# A minibinder against a nuclear transport factor 2 family protein

The target is a nuclear transport factor 2 family protein from Alphaproteobacteria.

Target sequence: MSESKDAVLRFYEAAASGDPDALAATVHEDFRAEAPPMLPWGGVTEGRDAVIARILPQLAANLNLETLKIASIYGEGEKVFVTLTAETLRGEPVMLGEDWTLRDGKPAAVRVYWFDPRPITDALAD

Starting binder sequence: SLSPAERAELEAQIAELVEGVPEKVRRRLAKKIEAAGLKEKSDIVDHAIFTLRRLAKQAGVDPDVLERAVAKLRRLHRQ

Computed backbone of the complex, before any changes:
Amino acid sequence: MSESKDAVLRFYEAAASGDPDALAATVHEDFRAEAPPMLPWGGVTEGRDAVIARILPQLAANLNLETLKIASIYGEGEKVFVTLTAETLRGEPVMLGEDWTLRDGKPAAVRVYWFDPRPITDALAD
Amino acid sequence: SLSPAERAELEAQIAELVEGVPEKVRRRLAKKIEAAGLKEKSDIVDHAIFTLRRLAKQAGVDPDVLERAVAKLRRLHRQ
């Protein structure tokens, strides 16, 4: 397993723990995240602390993070792509891809793709 | 999004609404809110609630005290 894949796996382990300090340690200070615009945490968030502070509460409010599983992981150089499954808090399955860019062996950016955002967006309409 | 002045005012409101919580927890919460640098009111309030719950659990804060503070913070979403 490449060092880049290991670095990304450490991010997911920290995220599953729910510990924002552990999560912060896994990425660069200038970390950048981009999420689908229709989600409550959508758009671009710049800065490690802002990403964690904005996105982690939203993930915890919408997903059962205990159910998060890596389905596949691919990597070449400083690019890693991960596919994931999880369940919403209502037990509805979701599937997503996360496109990671590393710098000096550490995550610097992620772009997130949702196969189907409706389990989240339909619940917001309720 | 909030101007720096509006953000400072919101942070002061949050600090007032959590005054029932032990001082150690309130100081850590304020520091984490400031460091996050979020610019949207709803994001700041959601982060504050999430962080308060974690810090309060770690510090063994009385659940009734915690939930009253959380209830007050949730009212900020309606403003």

All structures here are computer models, and every effect on binding is predicted from them rather than measured.

## Helix 3 and its neighbouring helices

The first candidate changes binder lysine 31 to glutamate and histidine 47 to tyrosine. Lys31, in helix 2, has no lasting contact with the target, while His47, in helix 3, rests against target Ala53. The candidate ranks worse than the starting design, which remains the template for further mutations. The model cannot place this binder reliably, so there are no new contacts to explain the loss.

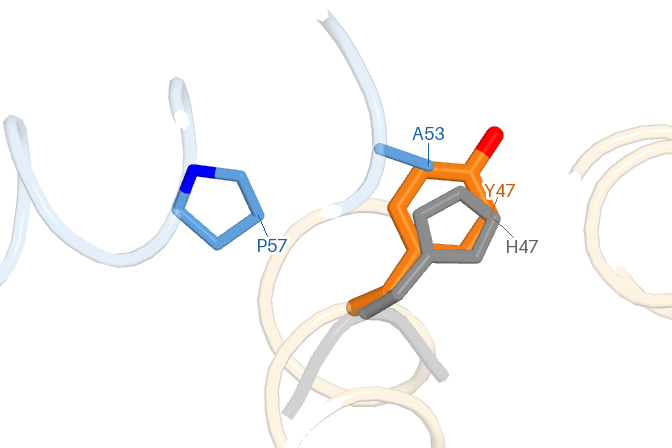
Binder histidine 47 to tyrosine beside target Ala53 and Pro57, with the old side chain gray, the new one orange and the target's residues blue. Dashes in these pictures mark polar contacts in a single prediction; the description keeps to bonds found in a majority of the models.

Histidine 47 to tyrosine is next paired with alanine 59 to aspartate. Binder His47 meets target Ala53, and Ala59, further along helix 3, makes no regular contact. This too is a poorer predicted binder. Again no dependable complex emerges. The tyrosine is common to both candidates, but each also alters the binder's charge, so the cause stays open.

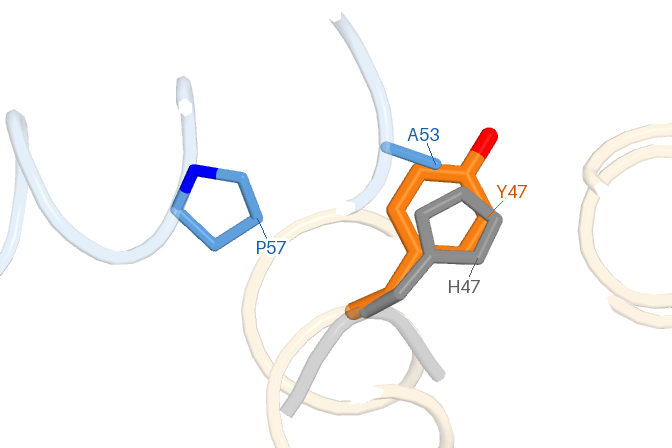
Binder histidine 47 to tyrosine, with target Ala53 and Pro57.

Another candidate mutates binder aspartate 46 to proline and histidine 77 to lysine. Asp46, early in helix 3, hydrogen-bonds to target Gln58, whereas His77, in helix 4, stays clear of the target. The result is a large predicted gain, and this candidate becomes the template. Pro46 lies against Gln58, and Lys77 grazes it. The backbone of binder Ser42 now hydrogen-bonds to Gln58, and binder Phe50 reaches target Ala60. In exchange, binder Lys32 loses its salt bridge to target Asp21, and binder Leu38 leaves target Ala50. Replacing a charge with a compact, rigid ring may let helix 3 settle more snugly, although the two mutations cannot be credited separately.

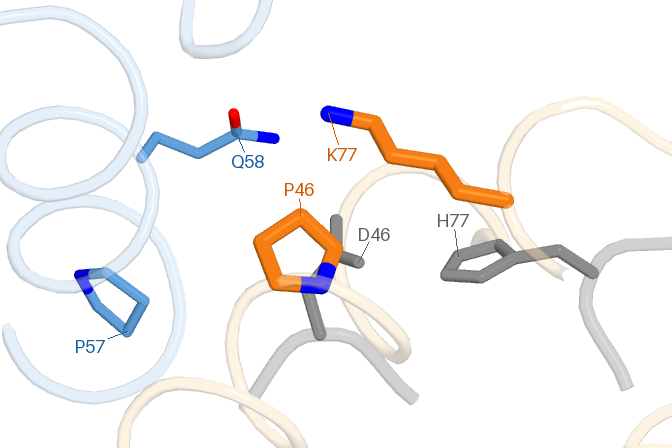
Binder aspartate 46 to proline and histidine 77 to lysine, with target Pro57 and Gln58.

## The loop and the helices on either side

In the loop before helix 3, binder Leu38 sits against target Ala53 and Arg54. A candidate changes leucine 38 to phenylalanine, together with lysine 77 to tyrosine at the residue that skims target Gln58. By the model, it is far less likely to bind. Its position on the target is uncertain. A rigid aromatic ring may fit poorly where leucine lay, but Tyr77 could also be responsible.

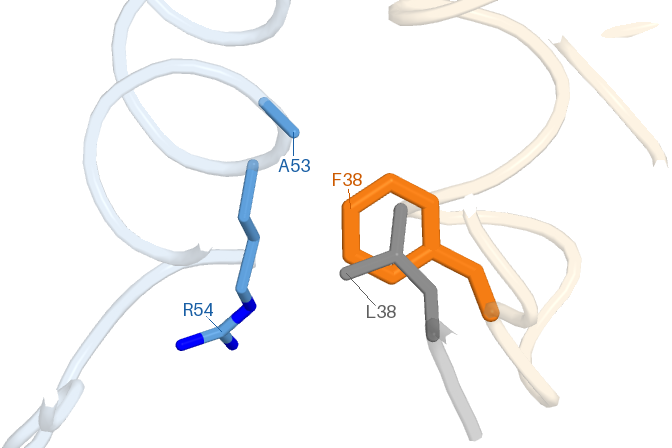
Binder leucine 38 to phenylalanine, with target Ala53 and Arg54.

Proline 46 to phenylalanine comes with arginine 54 to glutamate. Binder Pro46 touches target Gln58, and binder Arg54 forms a salt bridge with target Asp19 while leaning on Pro20. The pair is expected to hurt badly, and the model finds no convincing arrangement for it. Glutamate would bring a negative charge toward Asp19, and phenylalanine needs much more room than proline, so either could disturb the fit.

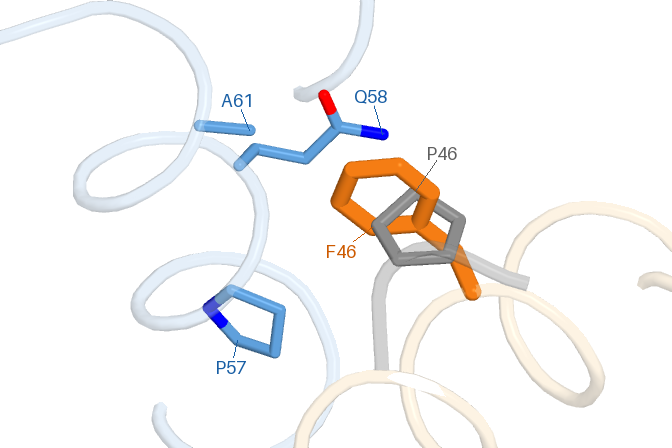
Binder proline 46 to phenylalanine, with target Pro57, Gln58 and Ala61.

The next mutations are alanine 36 to arginine and histidine 47 to aspartate. Binder Ala36, in helix 2, just brushes target Ala53, and His47 in this template covers both Ala53 and Pro57. This candidate ranks far worse, with no trustworthy binding geometry. Both mutations bring full charges toward nonpolar side chains, which plausibly cannot make up for the water those charges would shed.

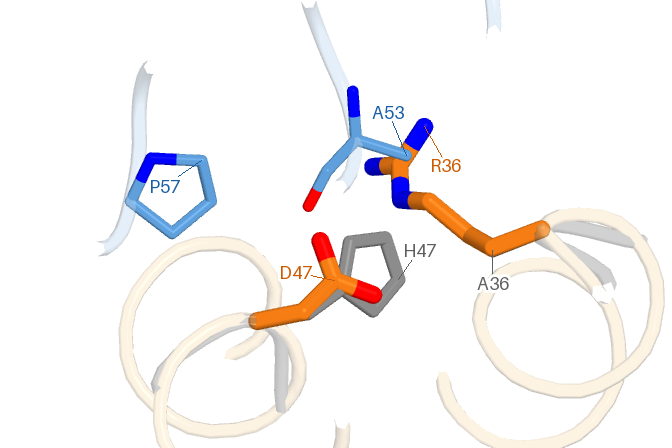
Binder histidine 47 to aspartate and alanine 36 to arginine, overlaid on the template's pose, with target Ala53 and Pro57.

Binder leucine 38 to methionine is then combined with histidine 47 to tyrosine. Leu38 contacts target Ala53 and Arg54, and His47 contacts Ala53 and Pro57. The outcome is a predicted loss. Tyr47 keeps the histidine's partners, and binder Pro46 gains contact with target Pro57, but Met38 retains only Ala53. Further along, binder Arg54 loses its salt bridge to target Asp19. These lost contacts may outweigh the added one.

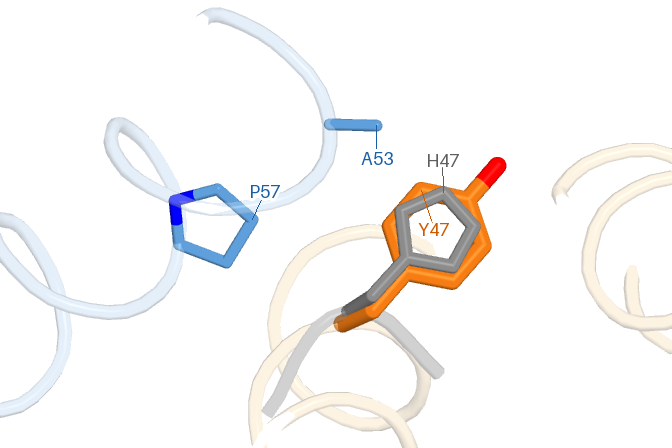
Binder histidine 47 to tyrosine, shown against target Ala53 and Pro57.

A related candidate joins histidine 47 to tyrosine with valine 45 to isoleucine. Binder His47 lies over target Ala53 and Pro57, while Val45, also in helix 3, has no consistent target contact. It is a better predicted binder, and the template now takes both mutations. Tyr47 covers the same residues, and binder Pro46 again reaches target Pro57, this time with no contacts lost. Tyrosine's broad ring suits an alanine and proline surface. Ile45 still does not engage the target, but it may steady the binder's fold, so the gain belongs to the pair.

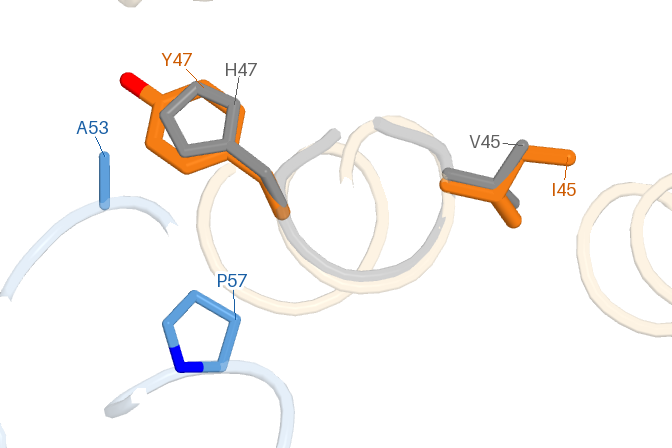
Binder histidine 47 to tyrosine and valine 45 to isoleucine, with target Ala53 and Pro57.

## The nonpolar patch and the Asp19 loop

Binder Phe50, in helix 3, spreads across target Leu56, Pro57 and Ala60. One candidate changes phenylalanine 50 to leucine, along with alanine 36 to serine at the light contact with target Ala53. These mutations are expected to hurt. Leu50 holds Leu56 and Pro57 but misses Ala60, and Ser36 has no stable contact. Binder Arg54 also loses its salt bridge to target Asp19 and its hydrogen bond to the backbone of target Gly18. Leucine may be too small to span the patch and hold the helix in place.

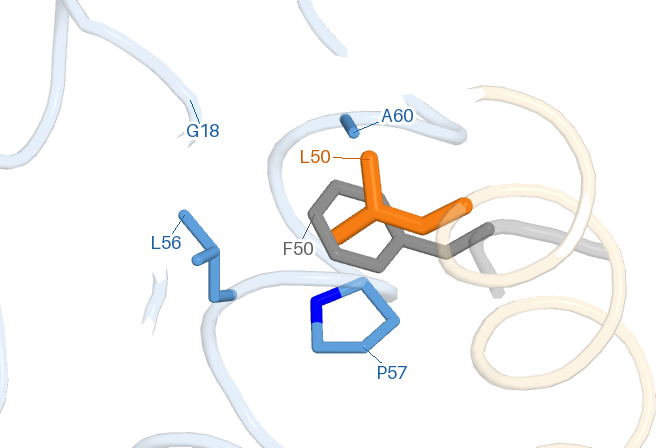
Binder phenylalanine 50 to leucine, with target Gly18, Leu56, Pro57 and Ala60.

Tyrosine 47 to phenylalanine is paired with arginine 54 to phenylalanine. Binder Tyr47 rests on target Ala53 and Pro57, while binder Arg54 bonds to target Gly18 and Asp19 and lies along Pro20. A large predicted loss follows. Phe47 keeps the tyrosine's contacts. Phe54 touches Asp19 and Pro20, but can form neither a salt bridge nor the hydrogen bond. Position 54 is therefore the likelier cause, since a nonpolar ring now sits against a charge that has lost its partner.

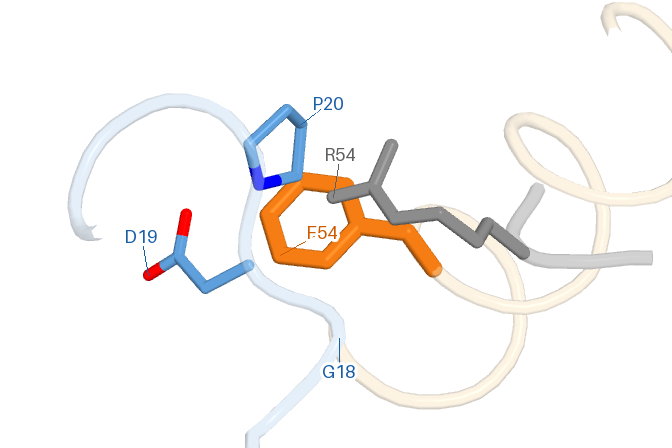
Binder arginine 54 to phenylalanine, with target Gly18, Asp19 and Pro20.

The following candidate carries tyrosine 47 to leucine and phenylalanine 50 to tyrosine. Binder Tyr47 meets target Ala53 and Pro57, and Phe50 meets Leu56, Pro57 and Ala60. It ranks worse than the template. Both new side chains keep those partners, yet the salt bridge from binder Arg54 to target Asp19 disappears. A small shift of helix 3 could account for this, and either mutation might cause one.

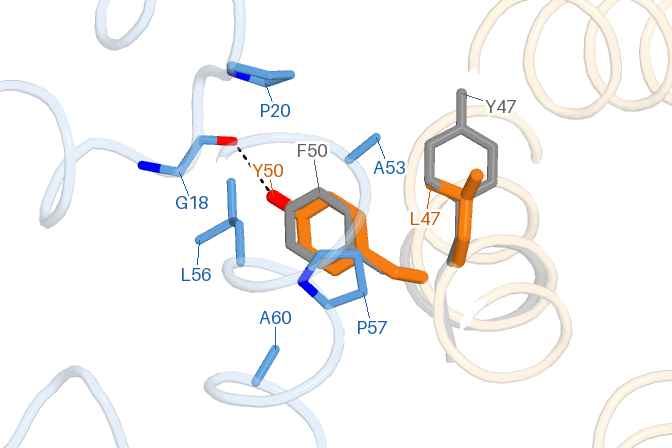
Binder phenylalanine 50 to tyrosine and tyrosine 47 to leucine, with target Gly18, Pro20, Ala53, Leu56, Pro57 and Ala60.

Phenylalanine 50 to tyrosine also appears with lysine 77 to tyrosine. Binder Phe50 covers target Leu56, Pro57 and Ala60, and Lys77 only skims Gln58. The model rates this candidate as much less likely to bind. Tyr50 keeps the patch and adds a hydrogen bond to the backbone of target Gly18, while Tyr77 lightly touches target Pro40 and Gln58. The contacts do not explain so large a drop, though the earlier candidate with Tyr77 also ranks far worse.

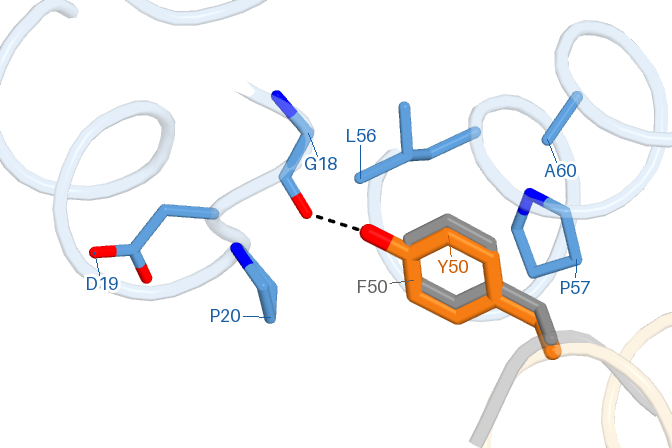
Binder phenylalanine 50 to tyrosine, with target Gly18, Asp19, Pro20, Leu56, Pro57 and Ala60.

Next come leucine 38 to valine and arginine 54 to glutamate. Binder Leu38 lies against target Ala53 and Arg54, and the binder's own Arg54 engages target Gly18, Asp19 and Pro20. Together they make a poorer predicted binder. Val38 preserves the leucine's contacts. Glu54 still touches Pro20, but gives up the bonds to Gly18 and Asp19 and puts its negative charge near that aspartate. As with phenylalanine here, the loss of arginine's polar bonds is the probable cost, now joined by repulsion.

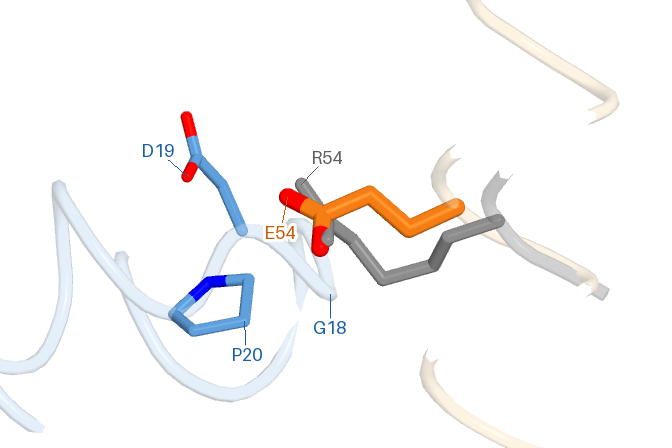
Binder arginine 54 to glutamate, with target Gly18, Asp19 and Pro20.

A further candidate combines phenylalanine 50 to tyrosine with lysine 77 to leucine. Binder Phe50 occupies the patch of target Leu56, Pro57 and Ala60, and Lys77 sits at the fringe of Gln58. The model predicts a loss. Tyr50 keeps the patch and also reaches target Pro20, while Leu77 falls out of contact. The extra reach does not appear to pay off, although the loss of the lysine may contribute.

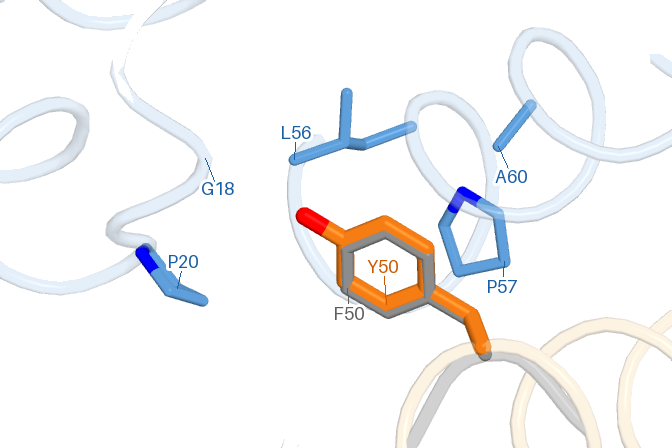
Binder phenylalanine 50 to tyrosine, with target Gly18, Pro20, Leu56, Pro57 and Ala60.

Serine 42 to glutamine accompanies phenylalanine 50 to tyrosine in another candidate. Binder Ser42 hydrogen-bonds through its backbone to target Gln58, and Phe50 lies across Leu56, Pro57 and Ala60. This one ranks worse. Gln42 keeps the backbone bond and Tyr50 keeps the patch, so the contacts offer no explanation. Every candidate with Tyr50 falls below the template, which suggests that a hydroxyl is costly beside this nonpolar surface, though the mutation is never tested alone.

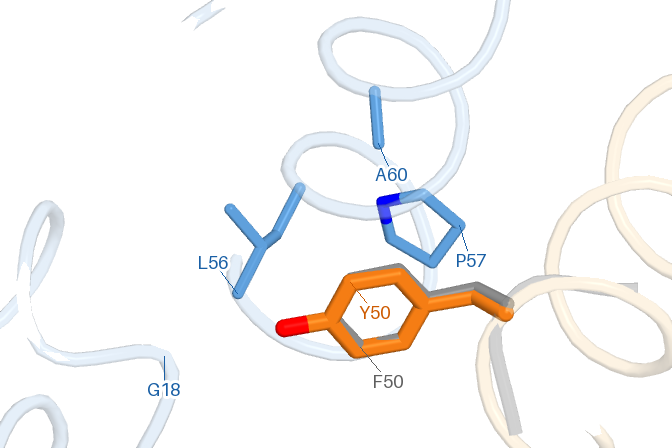
Binder phenylalanine 50 to tyrosine, with target Gly18, Leu56, Pro57 and Ala60.

## Around target Arg54

Binder leucine 38 to glutamine is paired with aspartate 43 to glutamate. Leu38 contacts target Ala53 and Arg54. Asp43, in helix 3, lies against that same arginine, forms a salt bridge with it and hydrogen-bonds to target Gln58. The candidate is a far poorer predicted binder, and the model settles on no reliable complex. Glutamine makes a nonpolar contact polar, and glutamate keeps the charge but extends its reach, so either may upset a closely fitted site.

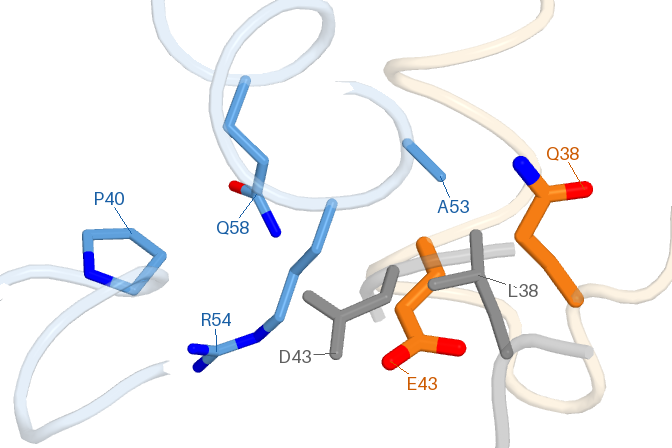
Binder aspartate 43 to glutamate and leucine 38 to glutamine, with target Pro40, Ala53, Arg54 and Gln58.

## The interface as a whole

The best design carries valine 45 to isoleucine, aspartate 46 to proline, histidine 47 to tyrosine and histidine 77 to lysine. It ranks far better than the starting design, and its interface is modelled with confidence.

Final binder sequence: SLSPAERAELEAQIAELVEGVPEKVRRRLAKKIEAAGLKEKSDIIPYAIFTLRRLAKQAGVDPDVLERAVAKLRRLKRQ

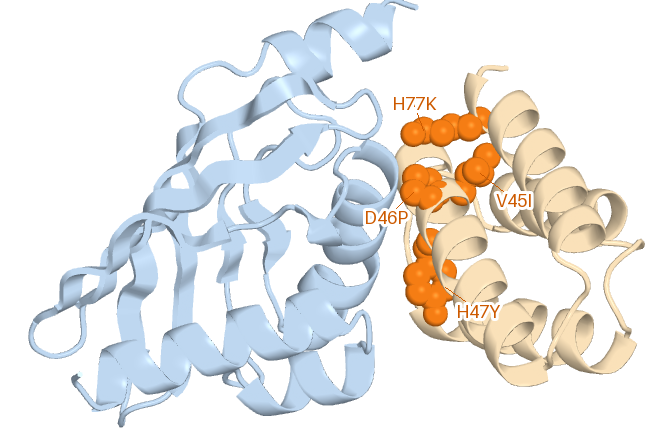
The whole final complex, with the target pale blue, the binder pale orange and the side chains that differ from the start as orange spheres.

The predictions favor a binder that lays a nonpolar face of helix 3 on the target's helical surface. Compact Pro46 meets target Pro57 and Gln58, aromatic Tyr47 covers Ala53 and Pro57, and Phe50 spans Leu56, Pro57 and Ala60. From the loop, leucine is the preferred side chain at position 38, against target Ala53 and Arg54.

Polar contacts flank this face. At one end, the binder's short, acidic Asp43 pairs with target Arg54 and Gln58, and the backbone at position 42 also bonds to Gln58. At the other, binder position 54 calls for arginine, whose positive charge and hydrogen-bond donors suit target Asp19 and the Gly18 backbone.

With the caution that all mutations come in pairs, the predictions argue against acidic or nonpolar residues at binder position 54, charges at 36 and 47, and leucine or tyrosine at 50. They also disfavor bulky rings at 38, 46 and 77, and changing Leu38 and Asp43 together. The favored designs extend the nonpolar contact while keeping the salt bridges at both ends.